# Substitutions in a nanobody against GTP cyclohydrolase 1 feedback regulatory protein

The starting design is a 124-residue nanobody modelled with its CDR2 and CDR3 loops against GTP cyclohydrolase 1 feedback regulatory protein from Neoptera. All structures here, and all verdicts on whether binding rises, falls or holds, are computed rather than measured.

Target sequence: MEIPASLLMSSGTYAYVAVKASLHASDSAVFGLNEDEIVALVKRFDNYKKDVINGVLLKAAPIEVVNALGQLGYRVVGTTGEAEIVWTMQRDV

Starting design: EVQLVESGGGLVKPGGSLRLSCAASGFSISDYTMAWFRQAPGKEREFVSAIRAFDITEYADSVKGRFTISRDNAKNSLYLQMNSLRAEDTAVYYCAAGPITVSSVRRPENFDYWGQGTLVTVSS

Numbering is sequential along each chain and follows no antibody scheme. CDR2 lies mainly on a helical surface. Binder R52 hydrogen-bonds to the backbone of target L72, A53 rests on target Q71, F54 sits among target R44, A68, Q71 and L72, and I56 meets target E37, A40 and L72. Binder E58 forms a salt bridge with R91 on a target strand. In CDR3, S103 and S104 lie against target D92, with S103 hydrogen-bonding to its backbone.

Each round alters the parent sequence, meaning the best design so far.

## Round 1: I56V+E58N+T101G

Modelling suggests that, upon I56V+E58N+T101G, the binder gains affinity for the target. The shorter V56 keeps target E37 and L72 but leaves A40, and N58 gives up the salt bridge. In CDR3, where threonine only grazes target G70 and G73, G101 makes a backbone hydrogen bond to target R75. Binder F54 also reaches target L41. No substitution can be credited alone, and all three carry forward.

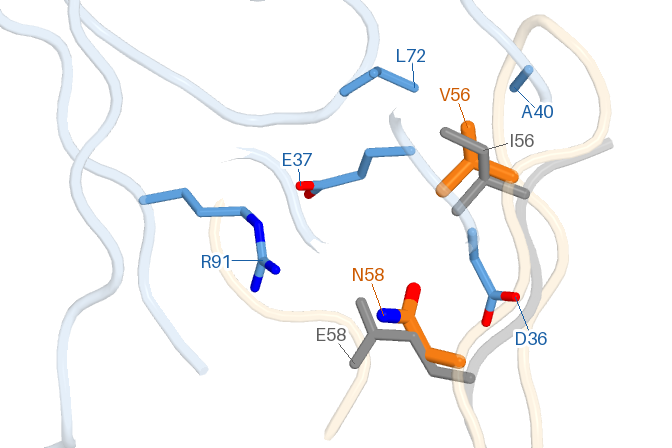
I56V and E58N near target E37, A40, L72 and R91, with old side chains gray, new ones orange and target residues blue. Each close-up shows one of several predicted models, with close polar atoms joined by dashes; the discussion ignores those that don't recur across predictions.

## Round 2: A53L+I100Q+S104N

The binder is altered by A53L+I100Q+S104N, and its predicted grip is thereby greatly loosened. In the parent sequence, A53 rests on target Q71, CDR3 residue I100 brushes it, and S104 lies against target D92. The variant cannot be placed reliably. Larger side chains at 53 and 104 may crowd these close approaches, and the set is dropped.

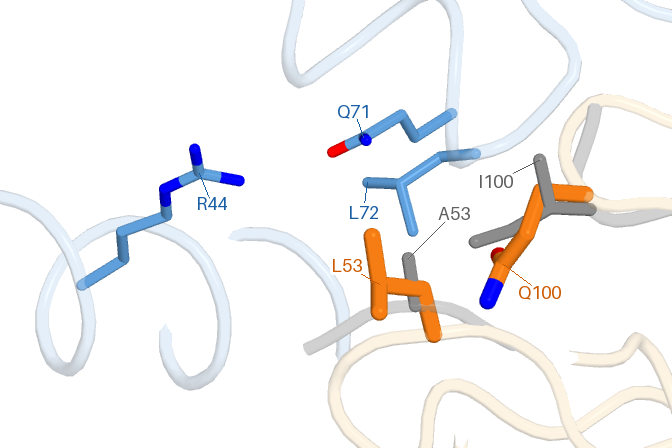
A53L and I100Q beside target R44, Q71 and L72.

## Round 3: I29V+G101T+R107K

The I29V+G101T+R107K variant is predicted to be a stronger binder than the parent sequence. Position 29, in CDR1, has no lasting target contact either way. Restoring T101 trades the bond to target R75 for light contact with target G70, Q71 and G73. Further along CDR3, K107 just reaches target D92, while S103 loses a hydrogen bond to that residue. These contacts do not explain the gain, but all three substitutions are kept.

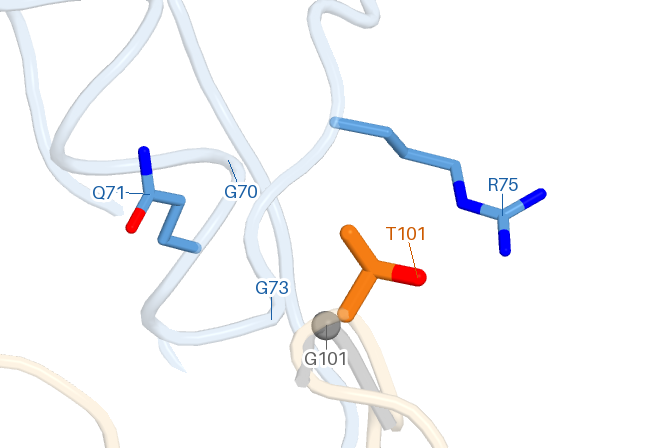
G101T with target G70, Q71, G73 and R75.

## Round 4: R52M+F54Y+T101N

The computed consequence of R52M+F54Y+T101N is severely weakened binding. No dependable arrangement of the complex emerges. Methionine lacks the donor groups with which arginine can hydrogen-bond to the backbone of target L72. Tyrosine brings a hydroxyl toward the largely nonpolar patch around target L41, A68 and L72, and N101 puts an amide near target G70. Any of these might be responsible, and none is kept.

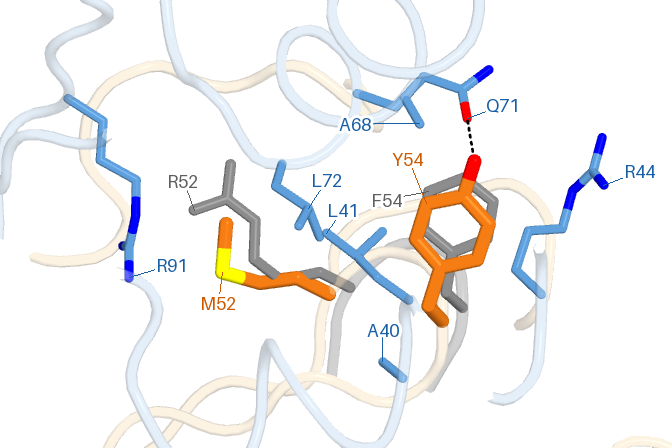
F54Y and R52M among target L41, R44, A68, Q71, L72 and R91.

## Round 5: N58H

The N58H variant's predicted affinity for the target increases. Asparagine makes no persistent contact here, whereas histidine lightly touches target R91. Its ring, usually uncharged, may offer the arginine a compatible surface, although so faint a contact is a thin explanation. Because the substitution comes alone, the gain belongs to H58, which joins the parent sequence.

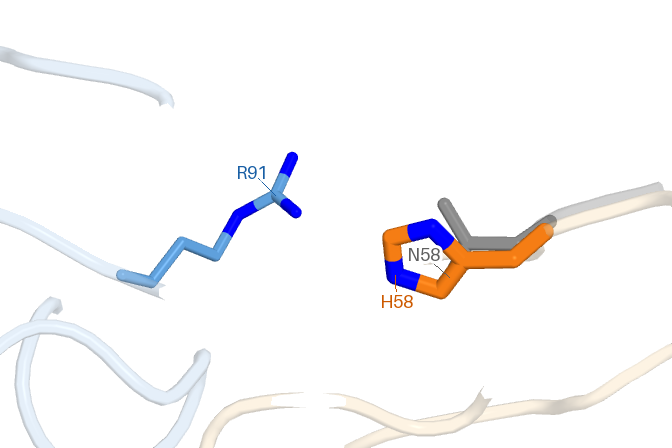
N58H next to target R91.

## Round 6: T101S+S103Y+R106Q

In the modelled complex, T101S+S103Y+R106Q is a strongly affinity-reducing change. In the parent sequence, T101 skims the target, S103 hydrogen-bonds to the backbones of target G73 and D92, and R106 leans on target V93. The variant finds no convincing placement and is set aside. A tyrosine may not fit where serine sits so near the backbone, and glutamine may lose the V93 contact.

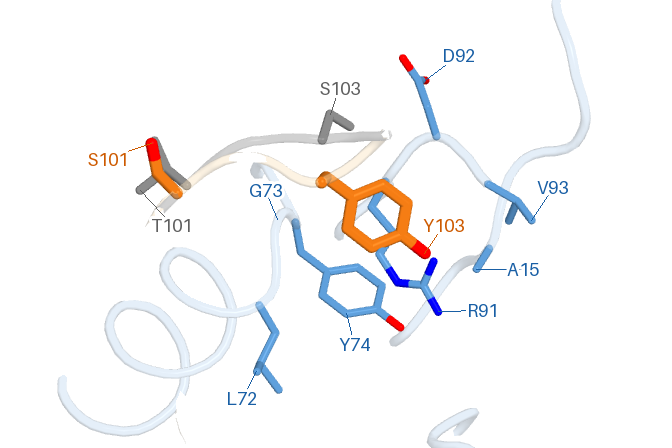
S103Y and T101S, laid onto the parent sequence's pose, near target G73, R91, D92 and V93.

## Round 7: F54V

Modelling suggests that, upon F54V, the binder loses a great deal of affinity. Valine still meets target Q71 and L72 but falls short of L41, R44 and A68, and binder A53 also comes away from target Q71. Both side chains are hydrophobic, so the likely difference is reach: phenylalanine spans a patch that valine only partly covers. F54 stays.

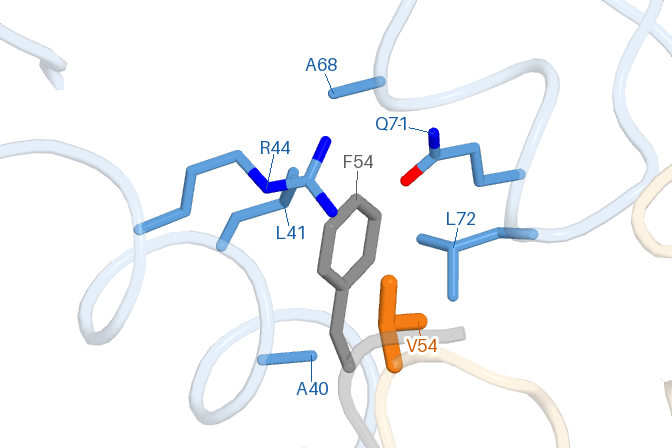
F54V against target L41, R44, A68, Q71 and L72.

## Round 8: T101L

The binder is altered by T101L, which sharply loosens its expected grip. Threonine makes only glancing contact with target G70, Q71 and G73, yet with leucine the complex has no trustworthy geometry. Light contact need not mean spare room, and beside these glycines a larger side chain may run into the target's backbone. T101 is retained.

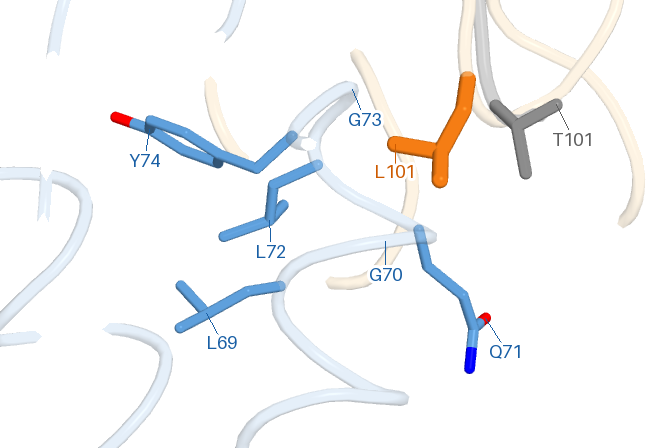
T101L, superimposed on the parent sequence's pose, beside target G70, Q71, L72 and G73.

## Round 9: S103N

The S103N variant is computed to be a weaker binder than the parent sequence. Asparagine preserves the hydrogen bonds to the backbones of target G73 and D92 and adds contact with target R75 and R91, while binder K107 gains a salt bridge to target D92. The added contacts do not account for the loss, though fitting a larger polar group may cost strain or bound water. S103 stays.

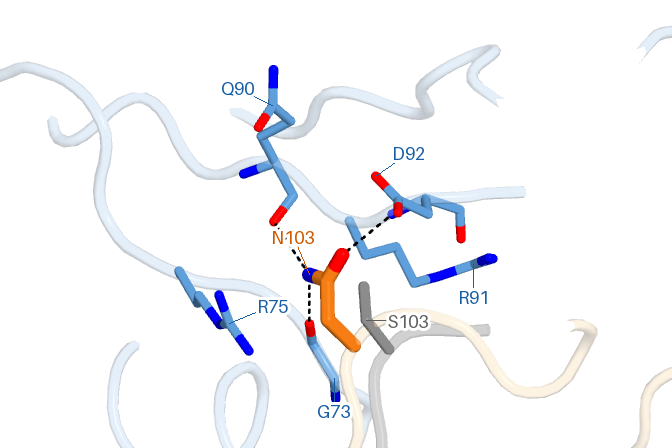
S103N with target G73, R75, R91 and D92.

## Round 10: T101I

The predicted consequence of T101I is much weaker binding. Threonine's light contact with target G70, Q71 and G73 gives way to an uncertain placement. Isoleucine shares threonine's branching but is larger and has no hydroxyl. Together with T101L, this suggests that bulky hydrophobic residues suit the spot poorly, and the parent sequence stands.

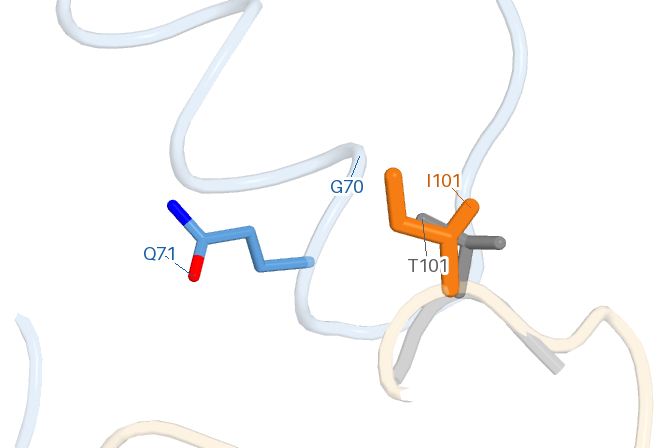
T101I, laid onto the parent sequence's pose, near target G70 and Q71.

## Round 11: V56R+H58N+I100F

The V56R+H58N+I100F variant's modelled affinity decreases steeply. Arginine might seem a good partner for target E37, but V56 also lies against the nonpolar target L72, where a long charged chain may fit badly. H58N undoes an earlier gain, and F100 adds bulk near target Q71. With no reliable structure the causes remain unresolved, and the set is dropped.

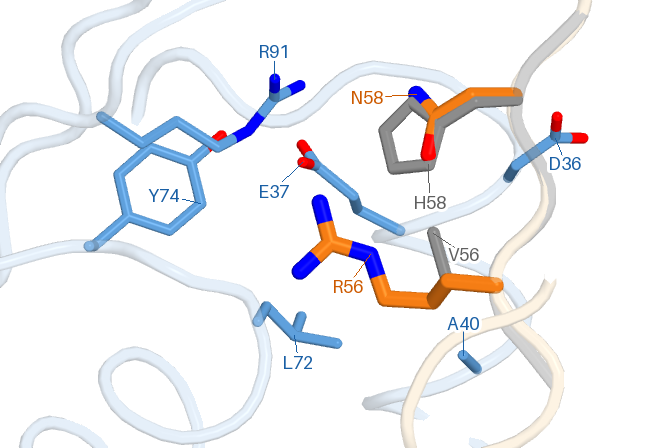
V56R and H58N, overlaid on the parent sequence's pose, with target E37, A40, L72 and R91.

## Round 12: T101S+V102A+K107R

For the computed complex, T101S+V102A+K107R is an affinity-reducing change. S101 keeps threonine's faint contacts, and A102 grazes target G73 as valine does. R107 forms a salt bridge with target D92, and binder R52 is no longer close to the like-charged target R91. Both shifts look favorable, so the contacts leave the loss unexplained. Nothing carries forward.

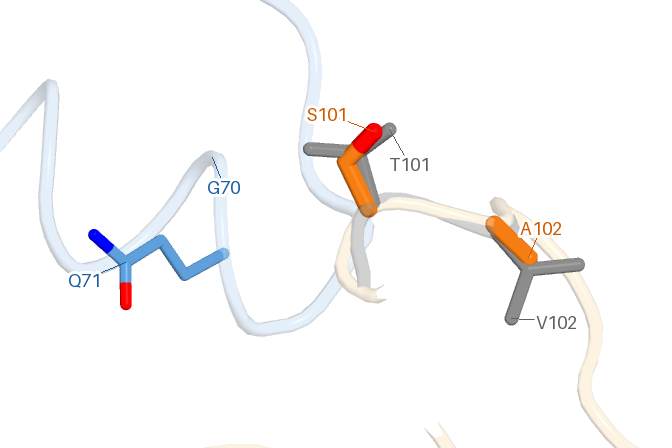
T101S and V102A beside target G70 and Q71.

## Round 13: R52F+H58Y+R106W

Modelling suggests that, upon R52F+H58Y+R106W, the binder suffers a large loss of affinity. It also sits differently. F52 lies against target D36 and A40 in place of arginine's bond to target L72, Y58 leaves target R91 to hydrogen-bond with D36, and W106 loses target V93. The aromatic residues apparently fail to support the original arrangement and are not kept.

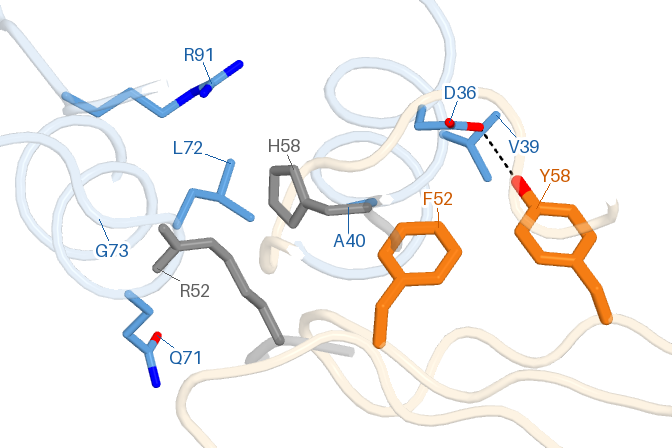
R52F and H58Y with target D36, A40, L72 and R91.

## Round 14: A53Y+I100Y+S104T

The binder is altered by A53Y+I100Y+S104T, leaving its predicted grip far looser. No credible docking results. Both tyrosines replace smaller residues near target Q71, so crowding is plausible. T104 also adds a methyl group where serine lies against target D92 and hydrogen-bonds to the backbone of target V93. As in round 2, these positions change together and cannot be judged separately. The parent sequence stands.

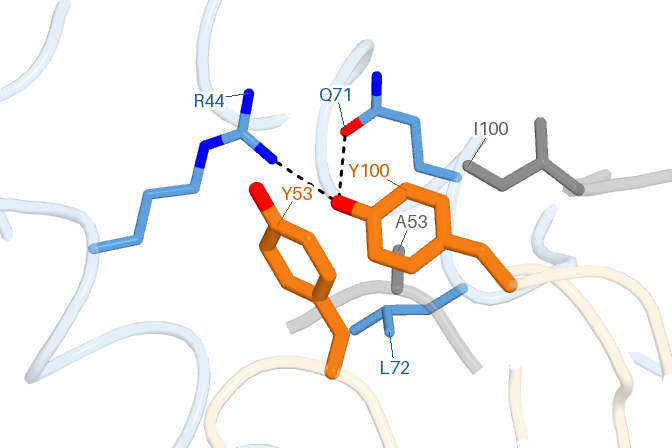
A53Y and I100Y near target R44, Q71 and L72.

## Round 15: H58E+T101S+V102N

The H58E+T101S+V102N variant is predicted to be a much weaker binder than the parent sequence. E58 restores the salt bridge to target R91, S101 and N102 keep their light contacts, and binder S103 no longer nestles against target D92. An ion pair may fail to repay the cost of pulling charges from water, but the polar N102 could equally be the cause. The set is dropped.

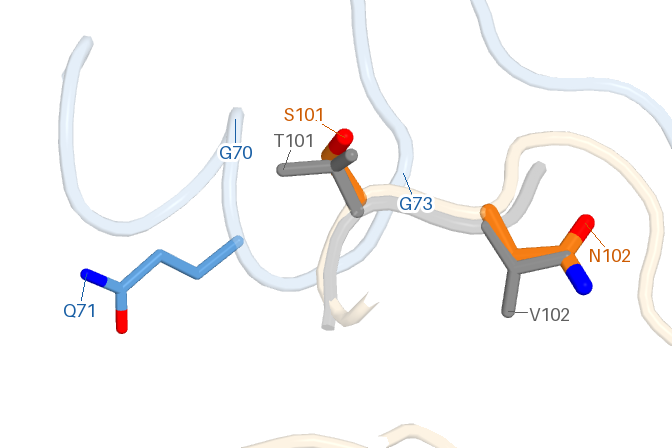
T101S and V102N beside target G70, Q71 and G73.

## Round 16: F54M

The computed consequence of F54M is roughly preserved binding. Methionine loses target Q71 but keeps L41, R44, A68 and L72. Set beside F54V, this suggests that a hydrophobic chain long enough to cross the patch matters more than an aromatic ring. With no clear gain, F54 remains.

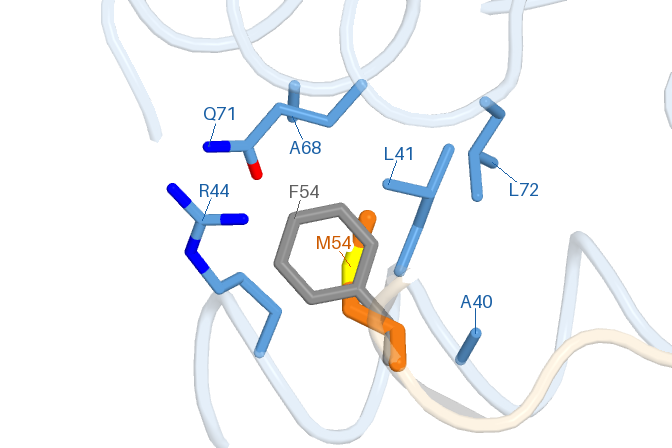
F54M against target L41, R44, A68, Q71 and L72.

## Round 17: T101S

The T101S variant's predicted affinity is essentially maintained. Serine brushes target G70, Q71 and G73 just as threonine does, so the methyl group seems dispensable. The losses in rounds 6, 12 and 15 therefore probably arise from the accompanying substitutions or their combination with it. T101 stays.

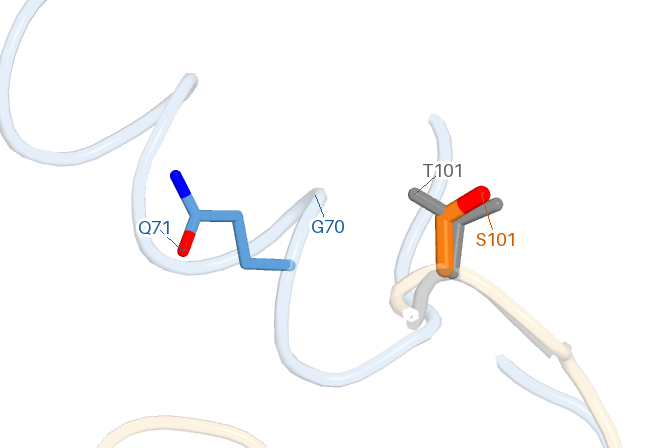
T101S next to target G70 and Q71.

## The final design: I29V+I56V+E58H+R107K

The best design overall is the parent sequence from round 5. It is predicted to bind far better than the starting design, with moderate confidence in its modelled interface.

Final sequence: EVQLVESGGGLVKPGGSLRLSCAASGFSVSDYTMAWFRQAPGKEREFVSAIRAFDVTHYADSVKGRFTISRDNAKNSLYLQMNSLRAEDTAVYYCAAGPITVSSVRKPENFDYWGQGTLVTVSS

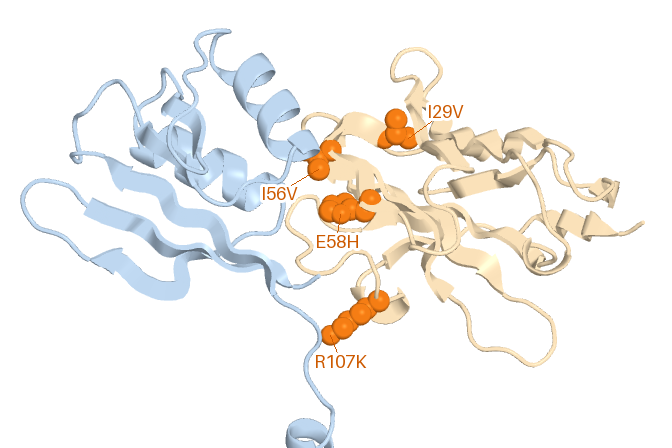
The whole final complex, with the target pale blue, the binder pale orange and side chains that differ from the start as orange spheres.

## What this target wants from a binder

In CDR2, the predictions favor a long hydrophobic side chain at 54, phenylalanine or methionine, spanning target L41, R44, A68 and L72. Around it, the best design has R52 bonding to the backbone of target L72 and compact residues at 53 and 56, though these positions vary only in combinations. At 58, near target R91, histidine is favored over asparagine.

In CDR3, the predictions favor small polar residues close to the target's backbone: threonine or serine at 101, serine at 103 and, less certainly, serine at 104, with R106 resting on target V93.

They argue against shortening 54 to valine, placing leucine or isoleucine at 101, enlarging 103, and probably adding bulk at 53. Salt bridges to target R91 or D92 are an unreliable guide, since every variant that gains one is predicted to bind more weakly.